The binder covered a largely helical surface of Staphylococcal accessory regulator Z from Fusobacterium, where aromatic and aliphatic side chains lay among lysines and glutamates, next to a short loop. The structures below were modelled, and each effect on binding was a computational judgment of the predicted interface, never a measurement.

Target sequence (possibly a single domain): MEVIKIDLLGYNLCVTAKKFSQLLTEKFKEYDITPEQWVIVRILFESDIQLSQKELAIKSQKDQNTVTAIIDKLEKKGYVERVKSNEDKRIFNIILKEKIKKNIKTLYEIDENLTKEICKNLTQVEVDNLEKSLKSLSNEIDIKLKTLREI

Starting minibinder, 66 residues: MSEAEREIDRILTYMILDLYEEGIDDVEEGVRLFRQKLRQEGGFTDDEIEEGLERFRRRFRLFPQP

The predicted pose of the binder on its target:
């Protein structure tokens, strides 16, 4: 434990994430979707239940105001629509529309291929360990943020 | 989630997208094709396959043809 050296780890984490987002932005430009919009579309596609905005905020780990803004933009583009829930008509579920559904396979392939390309010098073990580490860091950050915000 | 469950989910995802592009909207035909694909890949237990088929049915119904 005391032997862990973390020179610039936090800085490199932030810079690397920003670089990846910039790369996705360039690749998604011709499909008129941003990486943040793609995350919401992907969650909707991958879900086995219909999702409300509140549920999307939880699953995307974003606050509700941010999710509302993203959904508003997606709705204006004709990529999603708000539809009243059959189980509770006071709730709107977010439904993917055909305009974006036809491109989801391509967006998945771009995302996957780009991720594979940036990982080309890593072994499968290194990739698996990185994913585990990122999850652990994300969880600790969530705990720290919750503590700081409640004080 | 096991490595098998993650691989089944990856195969499931691309199967739904492929079937959408092919215009296939019959859920039982989709299930048959997905089961066949899992058998071709191999290395999955019967329980893993069954859970994958149920998840496939739910996702397929939420991603209908126009």
């Amino acid at each position: 434990m005391e032997v862990i050296k973390i020179d610039l780890l936090g800085y490199n984490l932030c810079v690397t994430a920003k670089k990846f987002s910039q790369l996705l932005t360039e690749k998604f430009k011709e499909y008129d979707i941003t990486p943040e919009q793609w995350v919401i579309v992907r969650i909707l596609f991958e879900s086995d239940i219909q999702l409300s905005q509140k549920e999307l905020a939880i699953k995307s780990q974003k606050d509700q105001n941010t999710v509302t803004a993203i959904i508003d933009k997606l709705e204006k583009k004709g990529y999603v629509e708000r539809v009243k829930s059959n189980e509770d008509k006071r709730i709107f579920n977010i439904i993917l529309k055909e305009k974006i559904k036809k491109n989801i396979k391509t967006l998945y392939e771009i995302d996957e291929n780009l991720t594979k390309e940036i990982c080309k010098n890593l072994t499968q073990v290194e990739v698996d360990n990185l994913e585990k580490s990122l999850k652990s860091l994300s969880n600790e950050i969530d705990i720290k943020l919750k503590t700081l915000r409640e004080i | 989630m096991s490595e098998a469950e993650r691989e089944i989910d990856r195969i499931l995802t691309y199967m739904i997208l492929d079937l959408y592009e092919e215009g296939i909207d019959d859920v039982e035909e989709g299930v048959r094709l997905f089961r066949q694909k899992l058998r071709q890949e191999g290395g999955f237990t019967d329980d893993e396959i069954e859970e994958g088929l149920e998840r496939f049915r739910r996702r397929f119904r939420l991603f209908p043809q126009p």

Binder helices 1 and 3 met around target F45. Each mutant made substitutions in the working design, the best binder so far, and was compared with it.

## Mutant 1

With L17F, R59A and L62V, binding would probably have been severely compromised. In helix 1, L17 had rested against target F45, I104 and K105. In helix 3, R59 had touched target E46 and D48, and L62 the loop from D48 to Q50. The mutant could not be placed reliably, but crowding at 17 and shortening the other two may have spoiled both helices' fit.

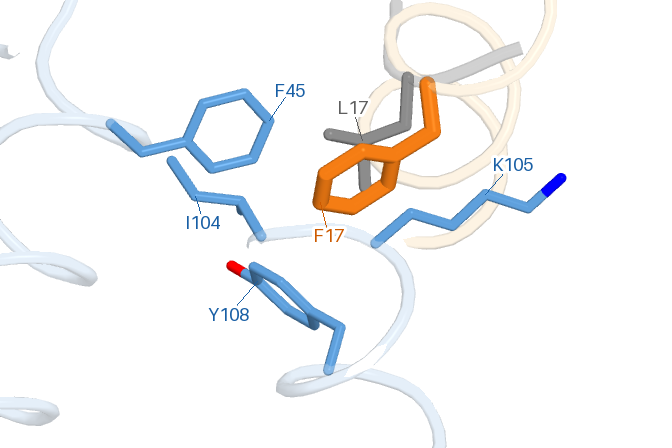
L17F overlaid on the earlier pose near target F45, I104 and K105, with the old side chain gray, the new one orange and target residues blue. The close-ups each come from a single predicted structure, whose polar contacts are dashed; the text counts only contacts that most of the models share.

## Mutant 2

As for R55S, R59F and L62F, the binder ended up binding far worse in prediction. R55 had formed a salt bridge with target D48 and a hydrogen bond to the E46 backbone. No dependable pose emerged, though removing two arginines plausibly suited this acidic patch poorly.

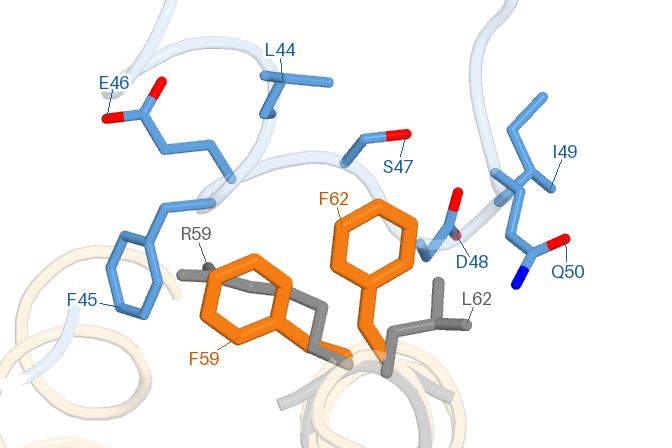
L62F and R59F overlaid on the earlier pose beside target residues L44 to Q50.

## Mutant 3

Under L17S, Y20H and R59Y, predicted binding worsened sharply. Y20, in helix 1, had hydrogen-bonded to target E98 and leaned on K101. The new arrangement was uncertain, but serine offers little of leucine's nonpolar surface, and histidine has less reach than tyrosine.

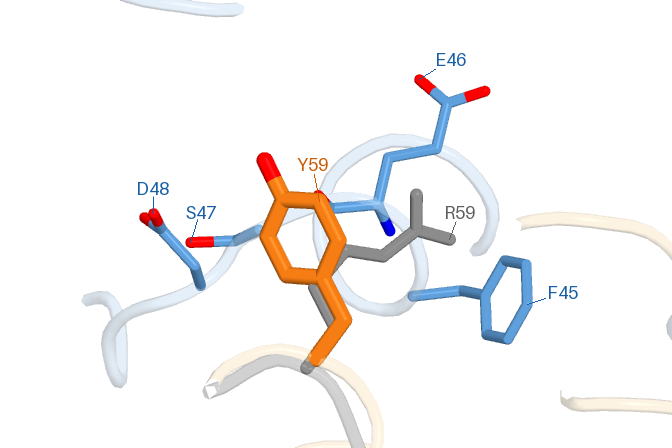
R59Y overlaid on the earlier pose near target F45, E46 and D48.

## Mutant 4

The R10T, Y14L and R58E mutant was predicted to engage the target much less strongly than the working design. Target E112 had held a salt bridge with R10 and a hydrogen bond with Y14, both in helix 1, while R58 in helix 3 had paired with target D48. No pose was trustworthy; those pairings were presumably lost, and E58 might have repelled D48.

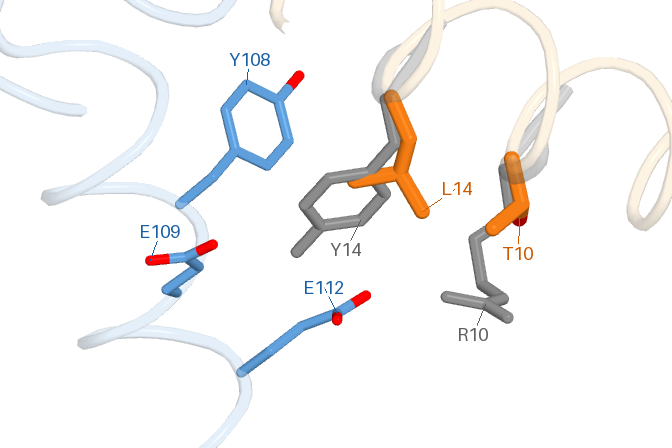
Y14L and R10T beside target Y108, E109 and E112.

## Mutant 5

The computed call on Y14E, L17T and R59Y was strongly unfavorable. The complex was too uncertain to read contacts from. Glutamate at 14 would have faced the like charge of target E112, and threonine may have underfilled the space beside target F45.

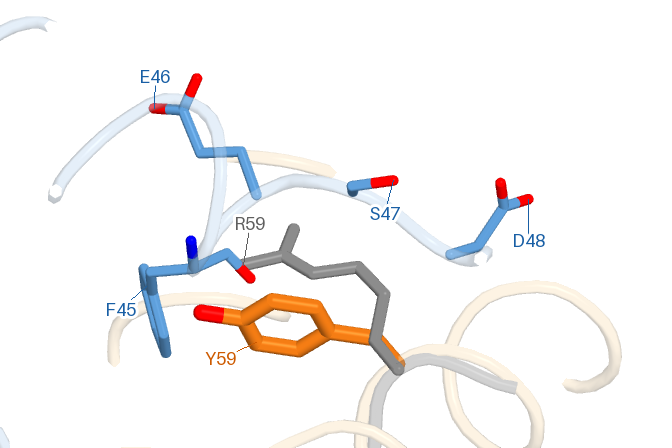
R59Y superimposed on the earlier pose beside target residues F45 to D48.

## Mutant 6

Given L17F, D18Y and R59Y, binding would probably have been greatly weakened. D18, in helix 1, had formed a salt bridge with target K105, which tyrosine cannot replace. Without a credible pose, that loss could not be separated from the other two changes.

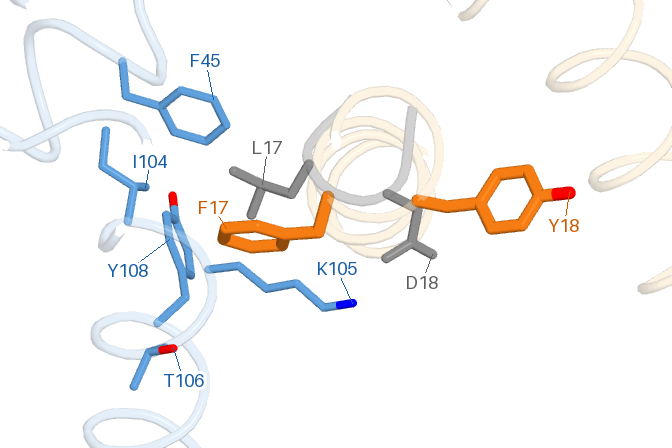
L17F and D18Y overlaid on the earlier pose near target F45, I104 and K105.

## Mutant 7

With T13Q, E21L and P64K, the binder ended up with about the same predicted binding. In helix 1, Q13 kept threonine's contacts with target F45 and Y108 and added a hydrogen bond to Y108, while L21 still touched target K105 but lost the salt bridge. The backbone hydrogen bond to target K101 passed from position 64 to F63, and R55 lost its polar contacts. Gains and losses may have cancelled, and the working design stayed unchanged.

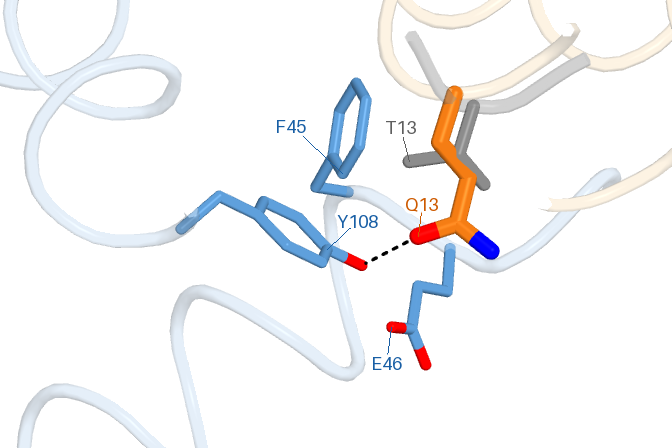
T13Q beside target F45, E46 and Y108.

## Mutant 8

For L17F, R58I and F63N, modelled binding deteriorated greatly. F63, late in helix 3, had nestled among target F45, L96, K101 and I104. No convincing placement was found, but small, polar asparagine seemed a poor match for that hydrophobic site, and I58 could not pair with target D48.

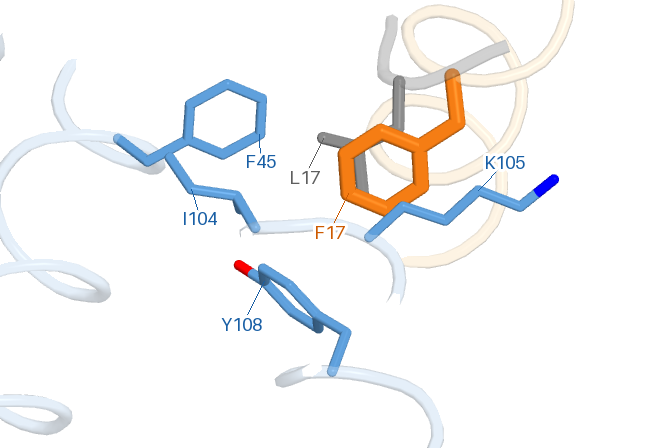
L17F near target F45, I104, K105 and Y108.

## Mutant 9

The L17M, Y20F and E21D mutant was expected to engage the target far less strongly. M17 kept leucine's partners and also reached target Y108, and D21 retained the salt bridge to target K105 but not the packing. F20, lacking a hydroxyl, lost the hydrogen bond to target E98 and only grazed F45 and K101. That loss was a plausible cause, though not isolated.

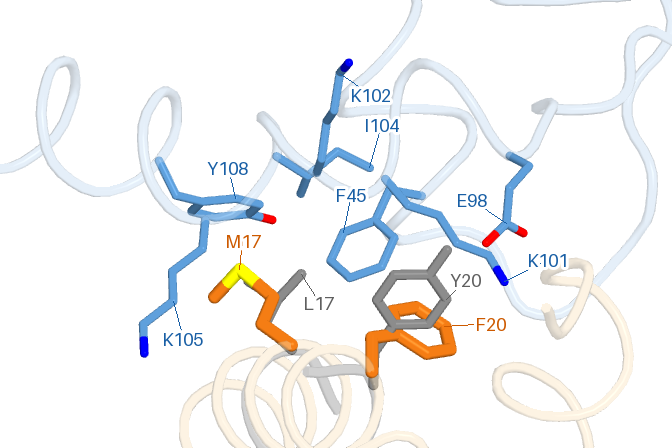
L17M and Y20F near target F45, E98, K101 and Y108.

## Mutant 10

The predicted verdict on R6K, T13R and P64M was favorable. Position 6, in helix 1, made no lasting target contact either way. R13 lay against target F45 and Y108 as threonine had, and M64 only brushed target K101, whose hydrogen bond passed to the F63 backbone. Y20 gained packing on target E98, and R59 a hydrogen bond to the F45 backbone, while E21 and P66 lost some packing. No single substitution could take the credit, and all three entered the working design.

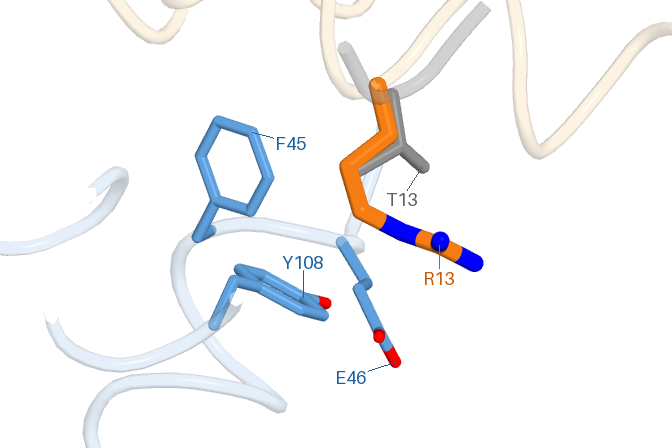
T13R beside target F45, E46 and Y108.

## Mutant 11

With E7R, E29I and Q65S, binding would probably have been compromised. Positions 7 and 29, in helices 1 and 2, did not steadily touch the target, and S65 in the tail kept glutamine's backbone hydrogen bond to target K101. The contacts did not explain the decline.

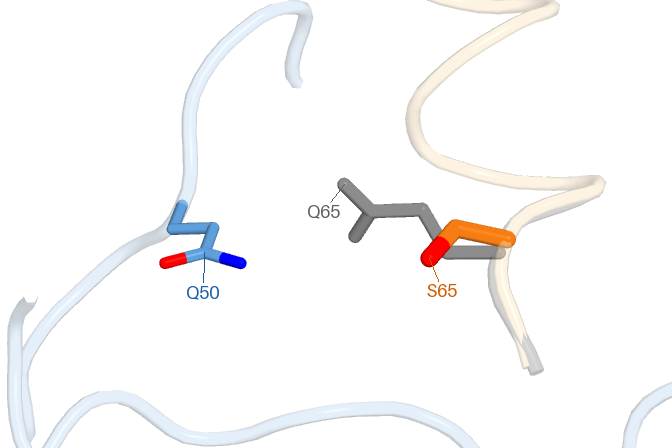
Q65S near target Q50.

## Mutant 12

As for L12A, R13Y and G52A, the binder ended up binding better in the model. Y13 added target E46 to arginine's contacts with F45 and Y108, and Y14 gained packing on Y108, although R59 and L62 lost some contacts. Neither position 12 nor 52 held a steady contact before or after, but alanine in place of glycine may have stabilized helix 3. All three were carried forward, their contributions unresolved.

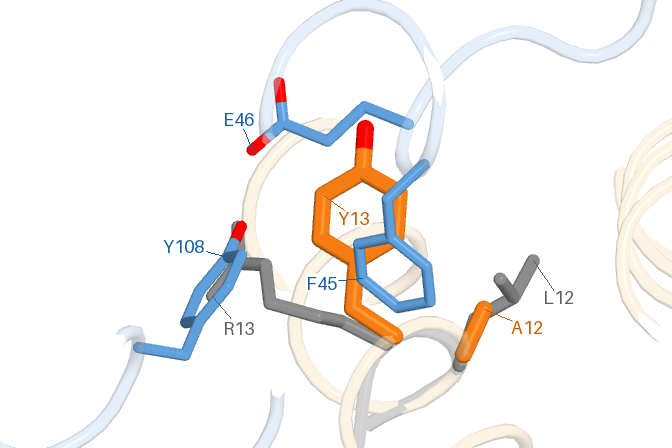
R13Y and L12A near target F45, E46 and Y108.

## Mutant 13

Under Y13L, I24V and G42P, predicted binding held. L13 kept target F45 and E46 but lost Y108, while R55 regained its salt bridge with target D48. The two loop positions made no stable contact. An aromatic ring at 13 thus seemed dispensable, but the mutant was not adopted.

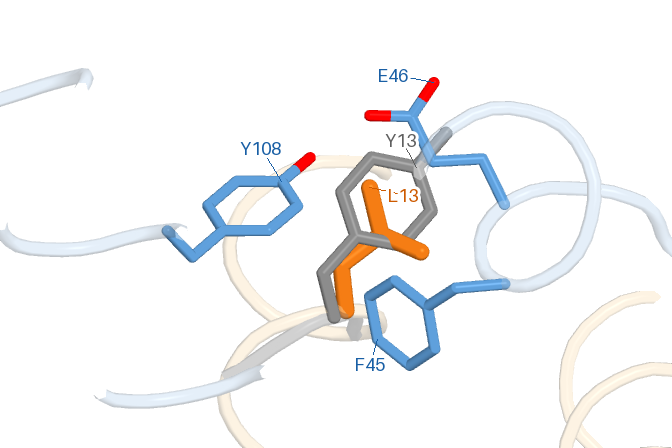
Y13L beside target F45, E46 and Y108.

## Mutant 14

The Y13R, V31A and L62I mutant was predicted to engage the target about as strongly as the working design. R13 exchanged contact with target E46 for a salt bridge to E112. I62 kept target I49 and Q50 and added D48, suggesting that a similarly sized aliphatic residue fitted. Position 31, in helix 2, remained outside the interface. Nothing was carried forward.

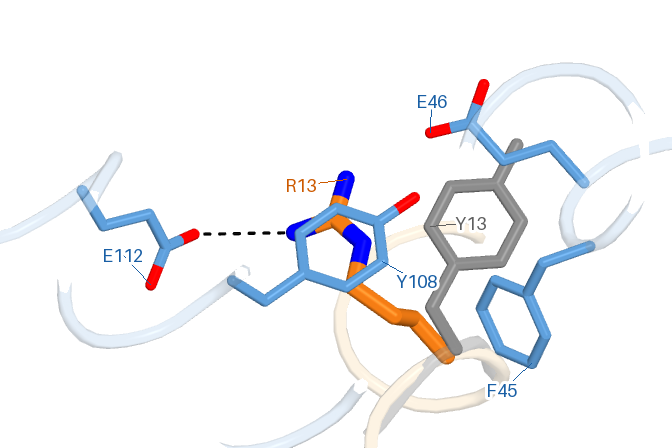
Y13R near target F45, Y108 and E112.

## Mutant 15

The computed call on Y20W, L62W and Q65H was heavily unfavorable. W20 touched target K101 and K102 but lost E98, hydrogen bond included. W62 kept leucine's partners, and H65 lost the backbone bond to target K101. The missing hydrogen bonds may have mattered more than any added surface.

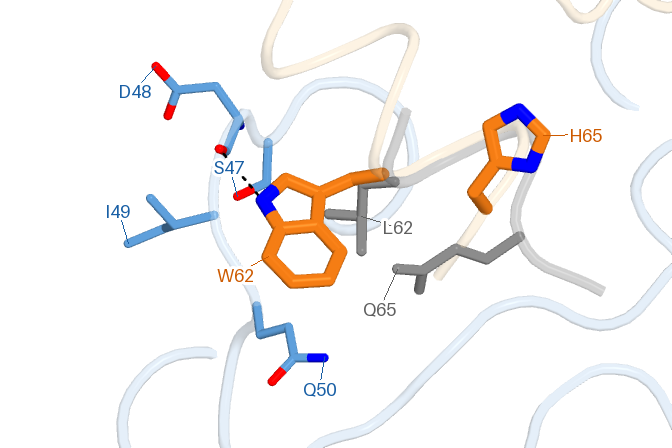
L62W and Q65H beside target residues S47 to Q50.

## Mutant 16

Given E7R, Y13R and Q65S, binding would probably have been essentially unchanged, so the working design stayed. R13 again bridged to target E112, S65 kept its bond to target K101, and R7 made no steady contact. This cast suspicion on E29I in mutant 11, although the backgrounds differed.

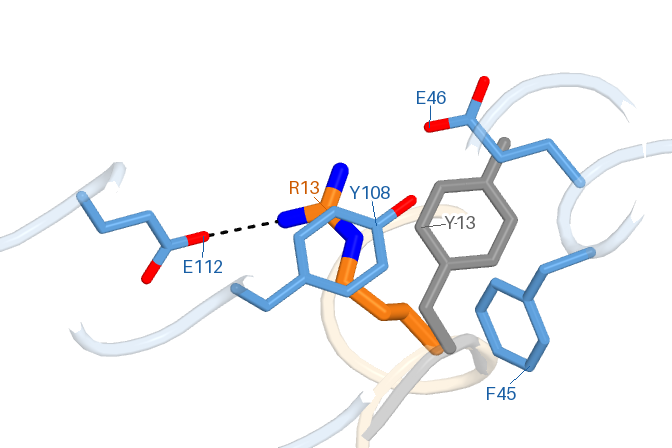
Y13R beside target F45, E46, Y108 and E112.

## Mutant 17

With L17F, R58W and Q65S, the binder ended up binding far worse in prediction. F17 additionally reached target Y108, but I16 lost target F45 and F63 lost target I104, as though the larger ring had displaced its neighbors. W58 touched target D48 without the salt bridge. S65 kept its backbone bond and had been tolerated in mutant 16, pointing toward the other two substitutions.

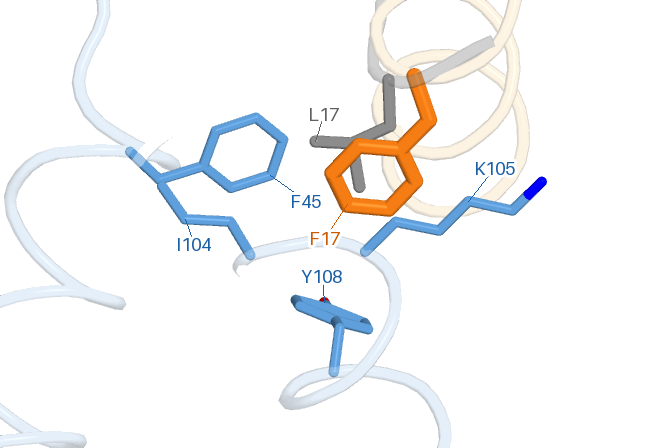
L17F among target F45, I104, K105 and Y108.

## The final design

Mutant 12 was the best overall, with a confidently modelled interface and far better predicted binding than the start. It carried R6K, L12A, T13Y, G52A and P64M.

Final sequence: MSEAEKEIDRIAYYMILDLYEEGIDDVEEGVRLFRQKLRQEGGFTDDEIEEALERFRRRFRLFMQP

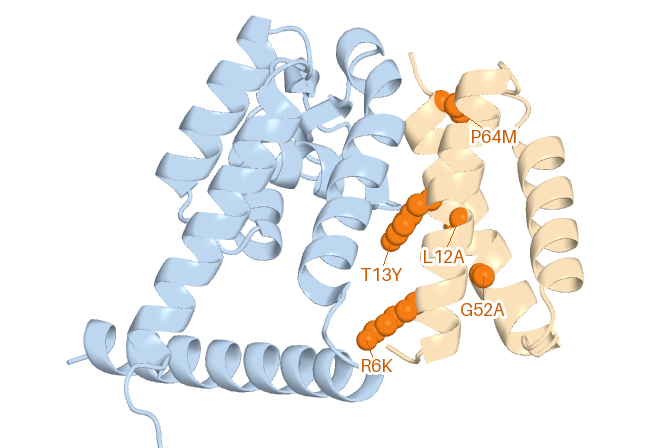
The whole final complex, with the target pale blue, the binder pale orange and side chains differing from the start as orange spheres.

The predictions favored a hydrophobic center of binder I16, L17 and F63 around target F45, with the last two also covering I104. Position 13 accepted varied side chains, including tyrosine, leucine and arginine, and position 62 suited leucine or isoleucine. Around that center, they favored R58 and R59 facing target D48 and E46, R10 and Y14 facing E112, D18 paired with K105, and the Y20 hydroxyl reaching E98.

They argued against resizing L17, making F63 polar, putting an aromatic ring at 62, replacing Y20, or removing the arginines at 58 and 59. Substitutions always came in groups, so these preferences were inferences, best supported at 17, 20, 58 and 59, where several different replacements all accompanied large predicted losses.